# Fitting a nanobody to an acidic face of RecX

How does a protein grip a surface crowded with carboxylates and amides? These groups are comfortable in water, so a binder that covers them must replace their hydrogen bonds while also fitting the nonpolar side chains between them. Such a site lies across helices and a connecting loop of the regulatory protein RecX from Gammaproteobacteria. All structures and binding effects here are model predictions, and experiments might show otherwise.

Target: MTEPRPSQEPKPLTEQELRQWLLGLLSRREYSALELKQKLKQKGASAEQITELLEWAQQRDYQNELRYARMQVNAKLHKGYGWFYISQFCAQQGIKKELQQQLLEELNIDWFEVATLAYRKKYADKPIADYQDKLKRIRYLQSRGFGSDTIQLVFAEIKEE

Starting nanobody: QVQLQESGGGLVQPGGSLRLSCAASGRTRRIRILGWFRQAPGKGREFVASINLSSGSTDYTDSVKGRFTISRDNAKNTMYLQMNNLKPEDTATYYCARLIYSSAYSPEESVSHWGQGTQVTVSS

Structure prediction before any mutation:
């Protein structure tokens, strides 16, 4: 004799189920605390559960804001972004200003070289055609987040070539 | 542009020493960070050491700390890697590199310019 199964009401996830799910995420990549909070909320965790799960992951070093931020800064540098862009991205991810400054001091970034590589990726060796083309190229580097002093150095170096 | 040329590689016995040199030429005045990567056969290039040419600040991968010393001579636009107590595991092609940032875990993607490489073989 087979009984039909009860209706398909979803059961709330237990803390152990949420921990295992969270470990699965963290085994694949770094996450910011804000990202994990959002994913746990979407999974149905209460505000209290989210706080406890984040603390648990941080205490065991499964989640680390500095490691996340370092990964993101490296990725953005490789894609040719300057600090104004990267800092805004970090802020959007909930990475505090003090941590951003700590990371900036740790990495000792060569902004001139980052900007030069971004310029060469976009324009290669194409000569600047006229003044309007130069302004367009400046605006491109500004939109990537580079500061005016860095941009001036890039154009000074290109002129010497 | 910028050219990087390594020298000083060779064959040594375990426990021995070598000093690698990297001469930078071309438009060198804006180089801030130089370093060394190495590549064993069949493996990727891994970070070894870096130095900030202005501050003298250095970073090393864990496996070489206490055995390798990176240094610079800014007047000669030359960087050095003194390698002591060499082990068979240090056998690799060593590349001079210009980096866009410095960290003990600098990835290959942090490199903007590569040298040609110099072979270091540690064998009894």
């Amino acid at each position: 004799m087979t009984e039909p199964r009860p209706s398909q009401e979803p059961k709330p996830l237990t803390e152990q189920e949420l921990r295992q799910w969270l470990l699965g995420l963290l085994s694949r990549r770094e996450y910011s605390a804000l990202e994990l909070k959002q994913k746990l909320k979407q999974k149905g965790a209460s505000a209290e559960q989210i706080t406890e799960l984040l603390e648990w992951a941080q205490q065991r070093d499964y989640q680390n804001e500095l490691r996340y931020a370092r990964m993101q800064v490296n990725a953005k540098l490789h894609k040719g972004y300057g600090w104004f862009y990267i800092s805004q991205f970090c802020a959007q991810q909930g990475i505090k200003k003090e941590l951003q400054q700590q990371l900036l001091e740790e990495l000792n970034i060569d902004w001139f070289e980052v900007a030069t590589l971004a310029y060469r990726k976009k324009y290669a060796d194409k000569p600047i055609a006229d003044y309007q083309d130069k302004l367009k190229r400046i605006r491109y580097l500004q939109s990537r987040g580079f500061g005016s002093d860095t941009i001036q150095l890039v154009f000074a170096e290109i002129k010497e070539e | 542009q910028v050219q990087l040329q390594e020298s000083g590689g060779g064959l040594v016995q375990p426990g021995g020493s070598l000093r690698l040199s990297c001469a930078a030429s071309g438009r060198t005045r804006r180089i801030r960070i130089l370093g060394w990567f190495r590549q064993a056969p069949g493996k990727g290039r891994e970070f070894v050491a870096s130095i900030n040419l202005s501050s003298g600040s250095t970073d090393y991968t864990d496996s070489v700390k206490g055995r390798f010393t990176i240094s610079r001579d800014n007047a000669k636009n030359t960087m050095y890697l003194q390698m002591n107590n060499l082990k068979p595991e240090d056998t690799a092609t060593y590349y001079c590199a210009r980096l866009i940032y410095s960290s003990a875990y600098s990835p290959e993607e942090s490199v903007s310019h590569w040298g040609q490489g110099t072979q270091v073989t540690v064998s009894s």

Numbering runs sequentially along each chain and follows no antibody scheme. Every mutation is in the binder, and each trial is compared with the incumbent, the best design so far.

## 1. Position 30 and CDR3

What happens when the starting design takes R30D, Y101M, S102D and S103I? It ranks far lower, and no reliable complex emerges. R30 lay against target F112, while Y101 hydrogen-bonded to target N74 and packed among L77, L107 and I109. Losing that ring while adding acids near an acidic surface is plausibly costly.

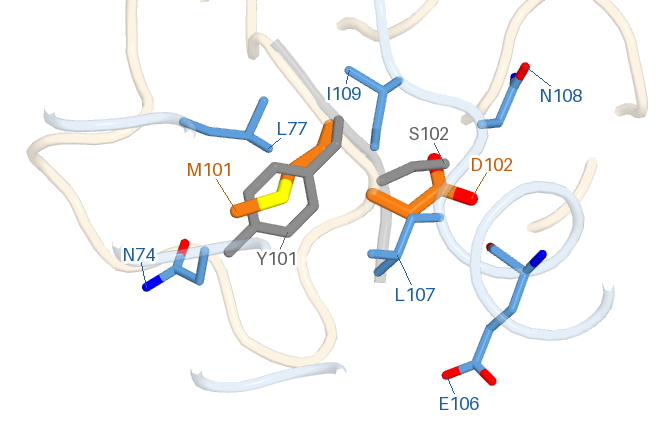
Y101M and S102D near target N74, L77 and L107, with old side chains gray, new ones orange and target residues blue. Here and below, any dashes link polar atoms that lie close in one sampled model; the text follows the consensus of the predictions, so the two can differ.

## 2. Aspartates in CDR2

How do N52D and S55D fare? The predicted effect is positive, and this becomes the incumbent. N52 only grazed target N108, whereas D52 hydrogen-bonds to it; D55 makes no lasting contact. Binder R32 also gains bonds to the backbone of target N108 and I109, though R27 loses its salt bridge to target E160.

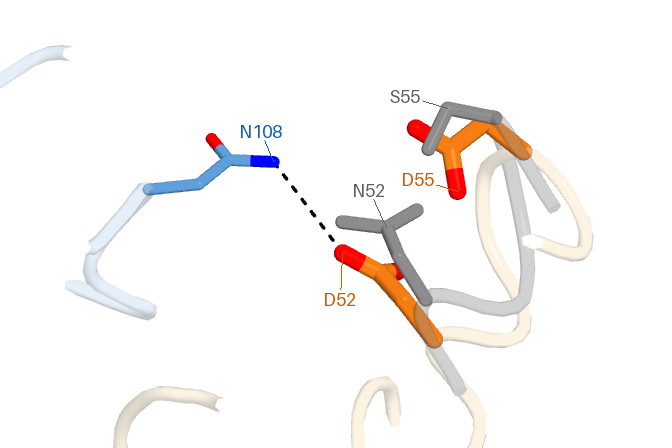
N52D and S55D with target N108.

## 3. Position 32 and CDR3

Next come R32P, Y101L, S102T and S110N: what do you expect? The result is a much poorer predicted binder, with no dependable placement. Proline cannot donate the hydrogen bonds R32 gave the target loop, and leucine cannot replace Y101's bond to target N74. Either loss could matter.

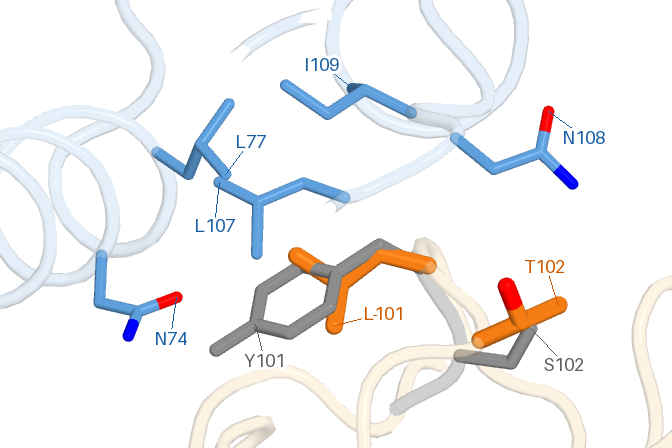
Y101L and S102T near target N74, L77 and L107.

## 4. All three loops

And R32K, L53W, I100L and S106A? This design ranks higher and takes over as incumbent. K32 trades arginine's backbone bonds for a hydrogen bond to target N108, and packs along N108, I109 and D110. L100 keeps the backbone bond to target D110 and the packing on E113 and V114. Positions 53 and 106 make no consistent contact.

Nearby, binder R98 gains a salt bridge to target D110, and S102 a bond to the backbone of target L107. The loops may be seating better, though no single mutation can claim the credit.

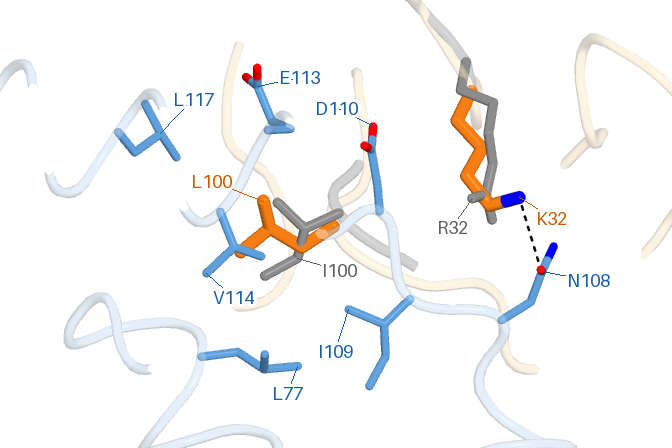
I100L and R32K near target N108, D110, E113 and V114.

## 5. CDR1 with positions 106 and 109

Where do R30H, K32R, A106P and E109G leave us? The design ranks worse. H30 adds a hydrogen bond to target E157 and R32 regains its backbone bonds, but G109 loses the backbone bond to target H78. The links R98 and S102 just gained also vanish, so the new bonds apparently fail to cover the losses.

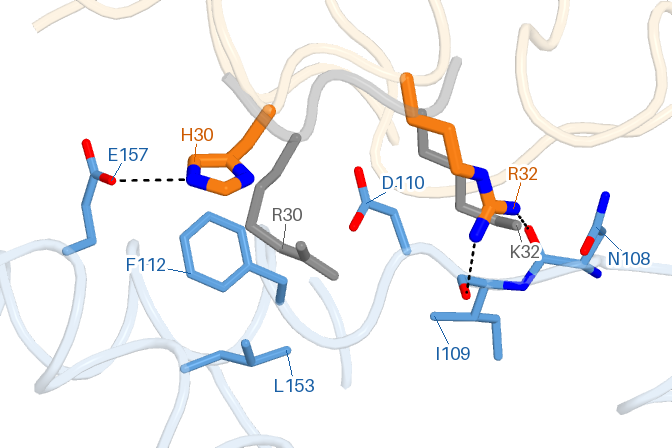
K32R and R30H near target N108, I109, F112 and E157.

## 6. Two positions in CDR3

What about L100H with E109Q? The pair is predicted to be severely damaging. Both residues keep their backbone bonds and even add packing, on target L77 and H78 respectively. Yet R98's bridge to target D110 breaks, and binder S102 shifts its backbone pairing from target L107 to N108. A polar ring beside target V114 may be unsettling the loop.

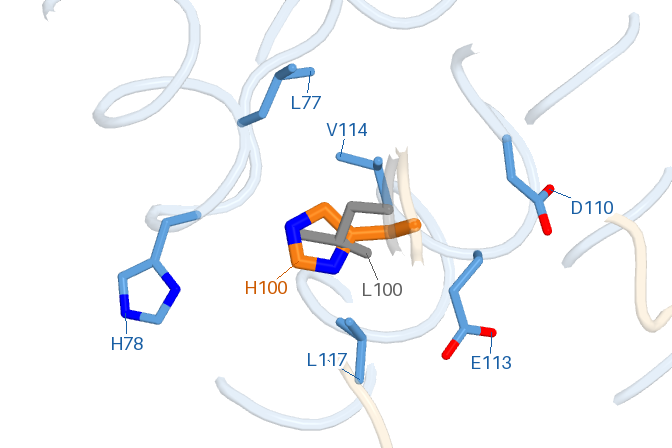
L100H near target L77, E113 and V114.

## 7. Positions 27 and 99

Do R27K and L99T change the ranking? They are predicted to be tolerated, and the incumbent stays. K27 gives up salt bridges to target E157 and E161 but escapes the like charge of target R120, effects that may cancel. Position 99 just brushes target D110 either way.

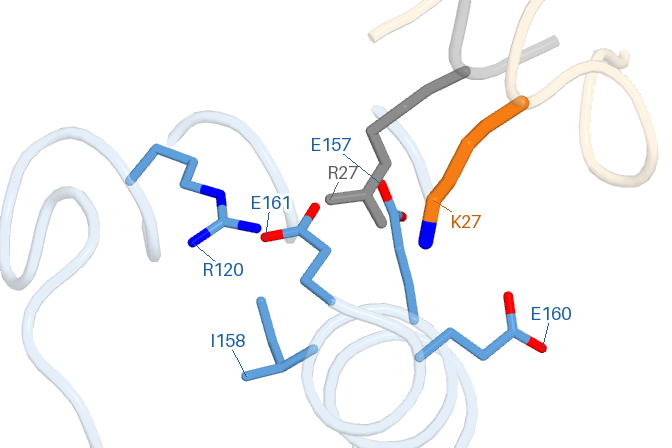
R27K near target R120, E157 and E161.

## 8. Arginines and a histidine

How does the binder respond to R27Y, R30L, R98H and H113A? It ranks far worse, and its position on the target becomes uncertain. R27 and R98 formed salt bridges, R98 with target D110 and E113, while R30 lay against target E157 and H113 hydrogen-bonded to target E113. Removing three positive charges probably weakens the match to this acidic face.

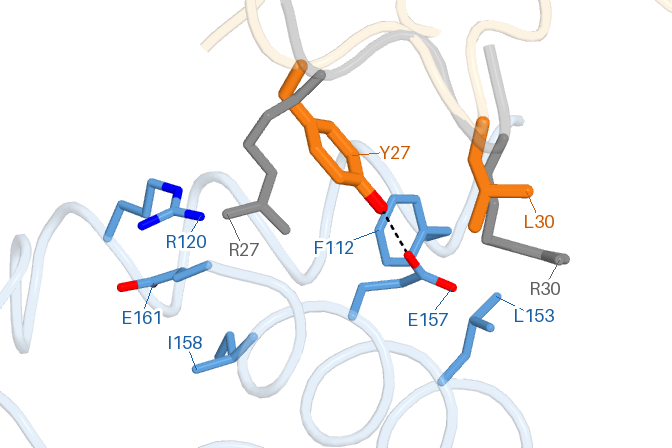
R30L and R27Y near target F112, E157 and E161.

## 9. Positions 32 and 109

Suppose we make K32N and E109L? The predicted effect is strongly negative, with no trustworthy complex to inspect. Asparagine lacks the reach and charge K32 brought to target N108 and D110, and leucine removes a carboxylate near target H78. Their shares of the loss cannot be separated.

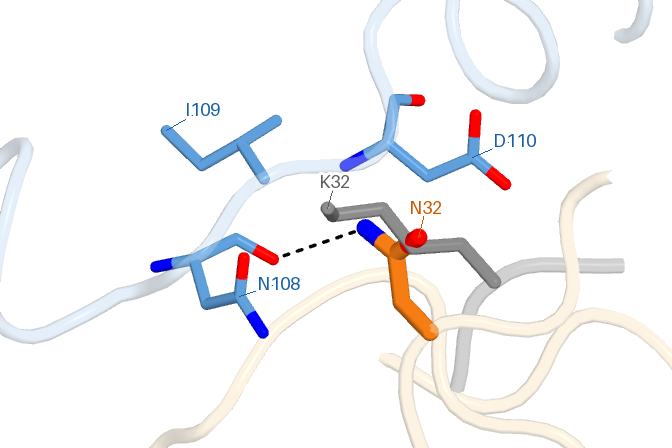
K32N near target N108, I109 and D110.

## 10. CDR1 with positions 100 and 112

What follows from R30H, K32R, L100I and S112T? The design ranks much lower. H30 and R32 bond as in trial 5, and I100 adds contact with target L77. T112 still hydrogen-bonds to target E113 but no longer packs on L117. R98's bridge to target D110 and S102's bond to target L107 disappear again, suggesting that even conservative swaps can disturb this fit.

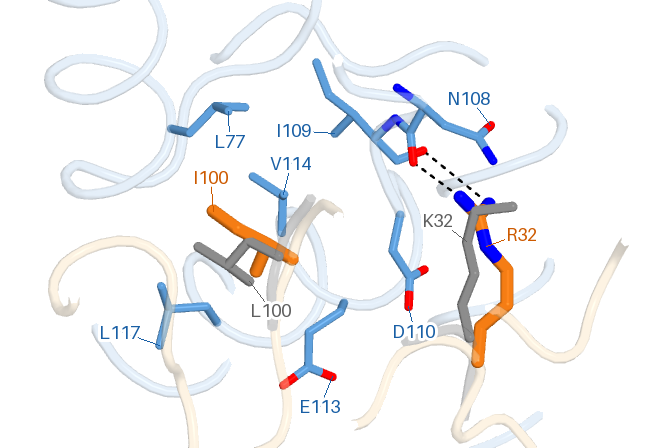
L100I and K32R near target L77, N108, D110 and V114.

## 11. Positions 27 and 103

How does R27K do alongside S103D? The design ranks about level with the incumbent, which remains. K27 again sheds both salt bridges and repulsion. D103 forms a salt bridge with target R70 and packs on L107, where serine scarcely touched. That new ion pair may be worth little more than the hydration it displaces.

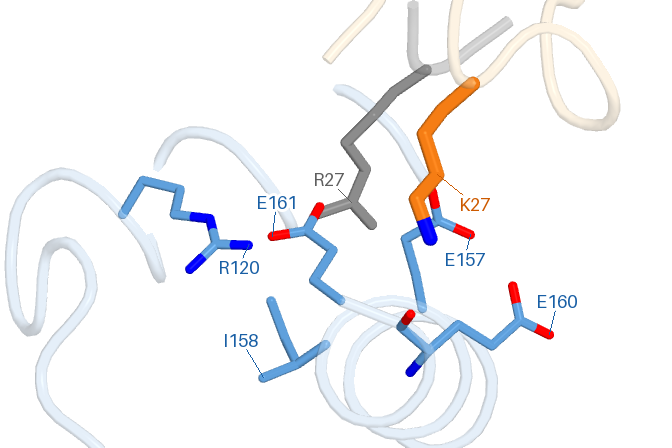
R27K beside target R120, E157 and E161.

## 12. Positions 104 and 109

What do A104P and E109D bring? They give a better predicted binder, the new incumbent. D109 keeps the backbone bond to target H78 and adds a hydrogen bond to N74, so the shorter side chain seems to place its carboxylate well. P104 makes no sustained contact, but could help by stiffening CDR3.

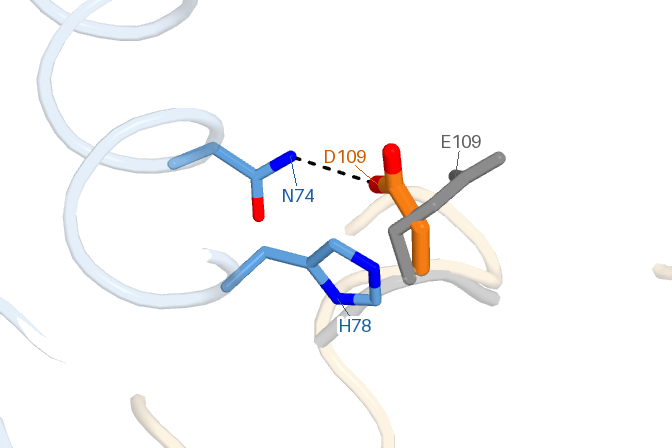
E109D with target N74 and H78.

## 13. Positions 30 and 52

And if we try R30H with D52N? The predicted effect is about neutral, so the incumbent holds. H30 stays on target F112, adds packing on L153 and replaces a salt bridge to E157 with a hydrogen bond. N52 loses the bond to target N108. Either the changes offset each other or neither matters much.

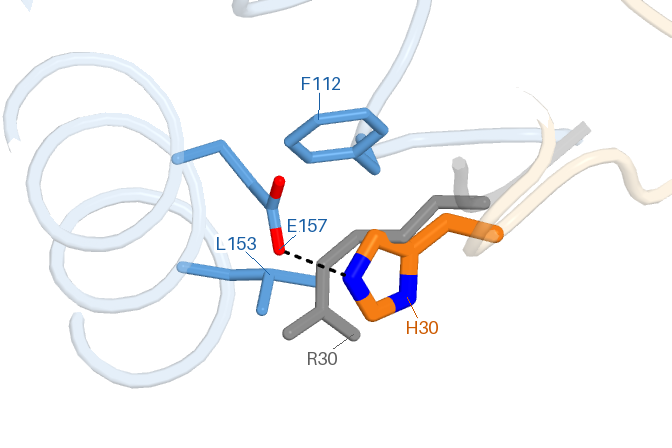
R30H near target F112, L153 and E157.

## 14. CDR2 and CDR3

What comes of D52W, L100M, D109A and S110L? They are predicted to be highly damaging. W52 and L110 add packing, and M100 shifts from target L77 and E113 toward L117. But binder positions 32 and 52 both lose their hydrogen bonds to target N108, and A109 cannot bond to target N74. Nonpolar contact seems a poor exchange for satisfying those amides.

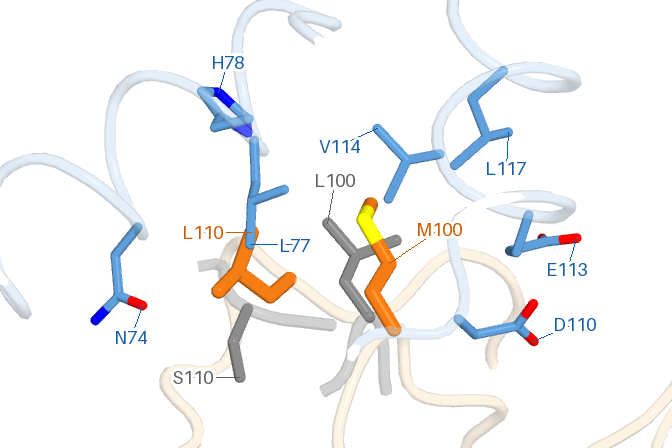
L100M and S110L near target N74, L77, V114 and L117.

## 15. Positions 30 and 109

Where do R30G and D109E land? The design ranks lower. Glycine surrenders the packing on target F112 and the salt bridge to E157. Glutamate only skims target N74 and H78, consistent with the length preference suggested by trial 12, though both mutations may contribute.

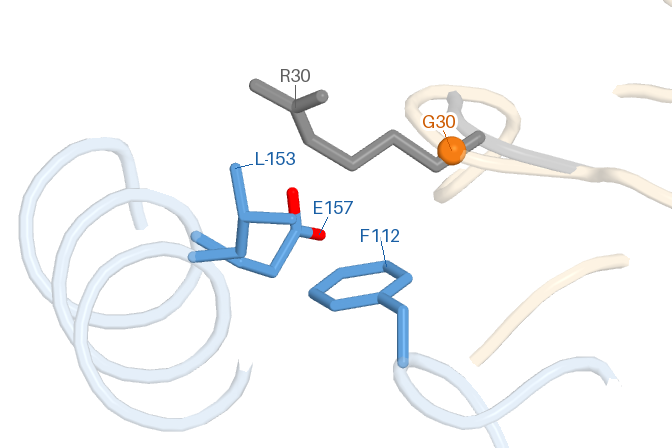
R30G near target F112, L153 and E157.

## 16. Two phenylalanines

What is the effect of I33F and Y101F? The outcome is a far poorer predicted binder. F101 retains tyrosine's packing but lacks the hydroxyl for bonding to target N74. F33 presses against target N108 and D110, while binder K32 loses its packing on target I109 and R29 its bridge to target E160. The missing hydroxyl, crowding by F33, or both could be responsible.

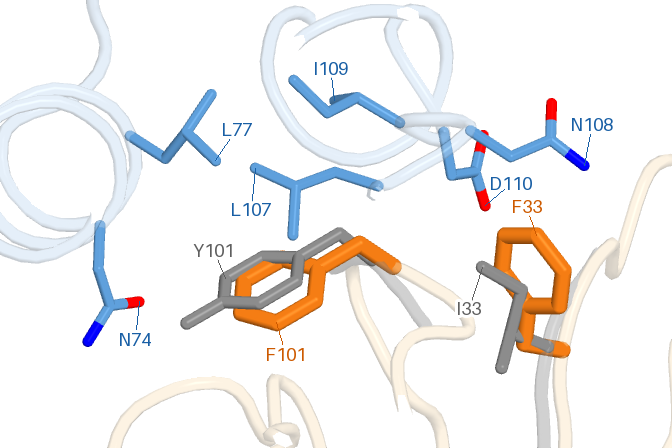
Y101F and I33F near target N74, L77, N108 and D110.

## 17. Positions 32 and 103

How do K32I and S103A compare with the incumbent? They rank far worse. I32 packs only on target D110, losing the hydrogen bond to N108 and the contact with I109. Position 103 hardly touches the target before or after, so losing lysine is the likelier cause.

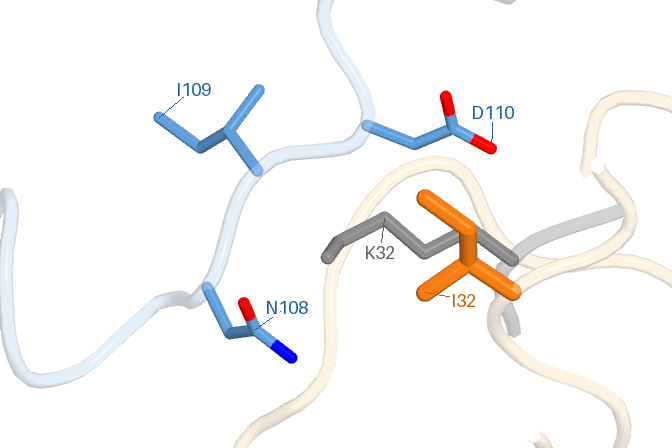
K32I beside target N108, I109 and D110.

## What this target wants

The best design comes from trial 12 and ranks far higher than the start, with a confidently modelled interface. It carries R32K, N52D, L53W, S55D, I100L, A104P, S106A and E109D.

Final nanobody: QVQLQESGGGLVQPGGSLRLSCAASGRTRRIKILGWFRQAPGKGREFVASIDWSDGSTDYTDSVKGRFTISRDNAKNTMYLQMNNLKPEDTATYYCARLLYSSPYAPEDSVSHWGQGTQVTVSS

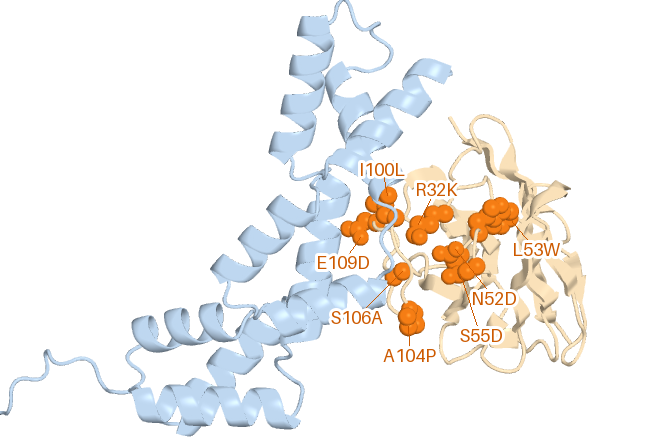
The final complex, with the target pale blue, the binder pale orange and side chains that differ from the start as orange spheres.

The predictions favor a close fit around the target's N108–D110 loop. Binder K32 supplies a long, positive hydrogen-bond donor, while L100 and S102 pair with the target backbone. L100 also packs on target L77, E113 and V114. Y101 provides an aromatic ring for target L77, L107 and I109 and a hydroxyl for N74, which the short carboxylate of binder D109 also engages.

Around this core, they favor positive side chains facing acids: binder R98 at target D110 and E113, and R29 and R30 near target E157. Binder S112 and H113 add polar partners for target E113. There is some latitude, since lysine at binder position 27 is tolerated, as is histidine at 30 together with asparagine at 52.

The predictions argue against stripping positive charge, replacing K32, L100 or Y101, and trading hydrogen bonds to the target's asparagines for nonpolar bulk. Because every trial combines mutations, these preferences for individual positions remain inferences.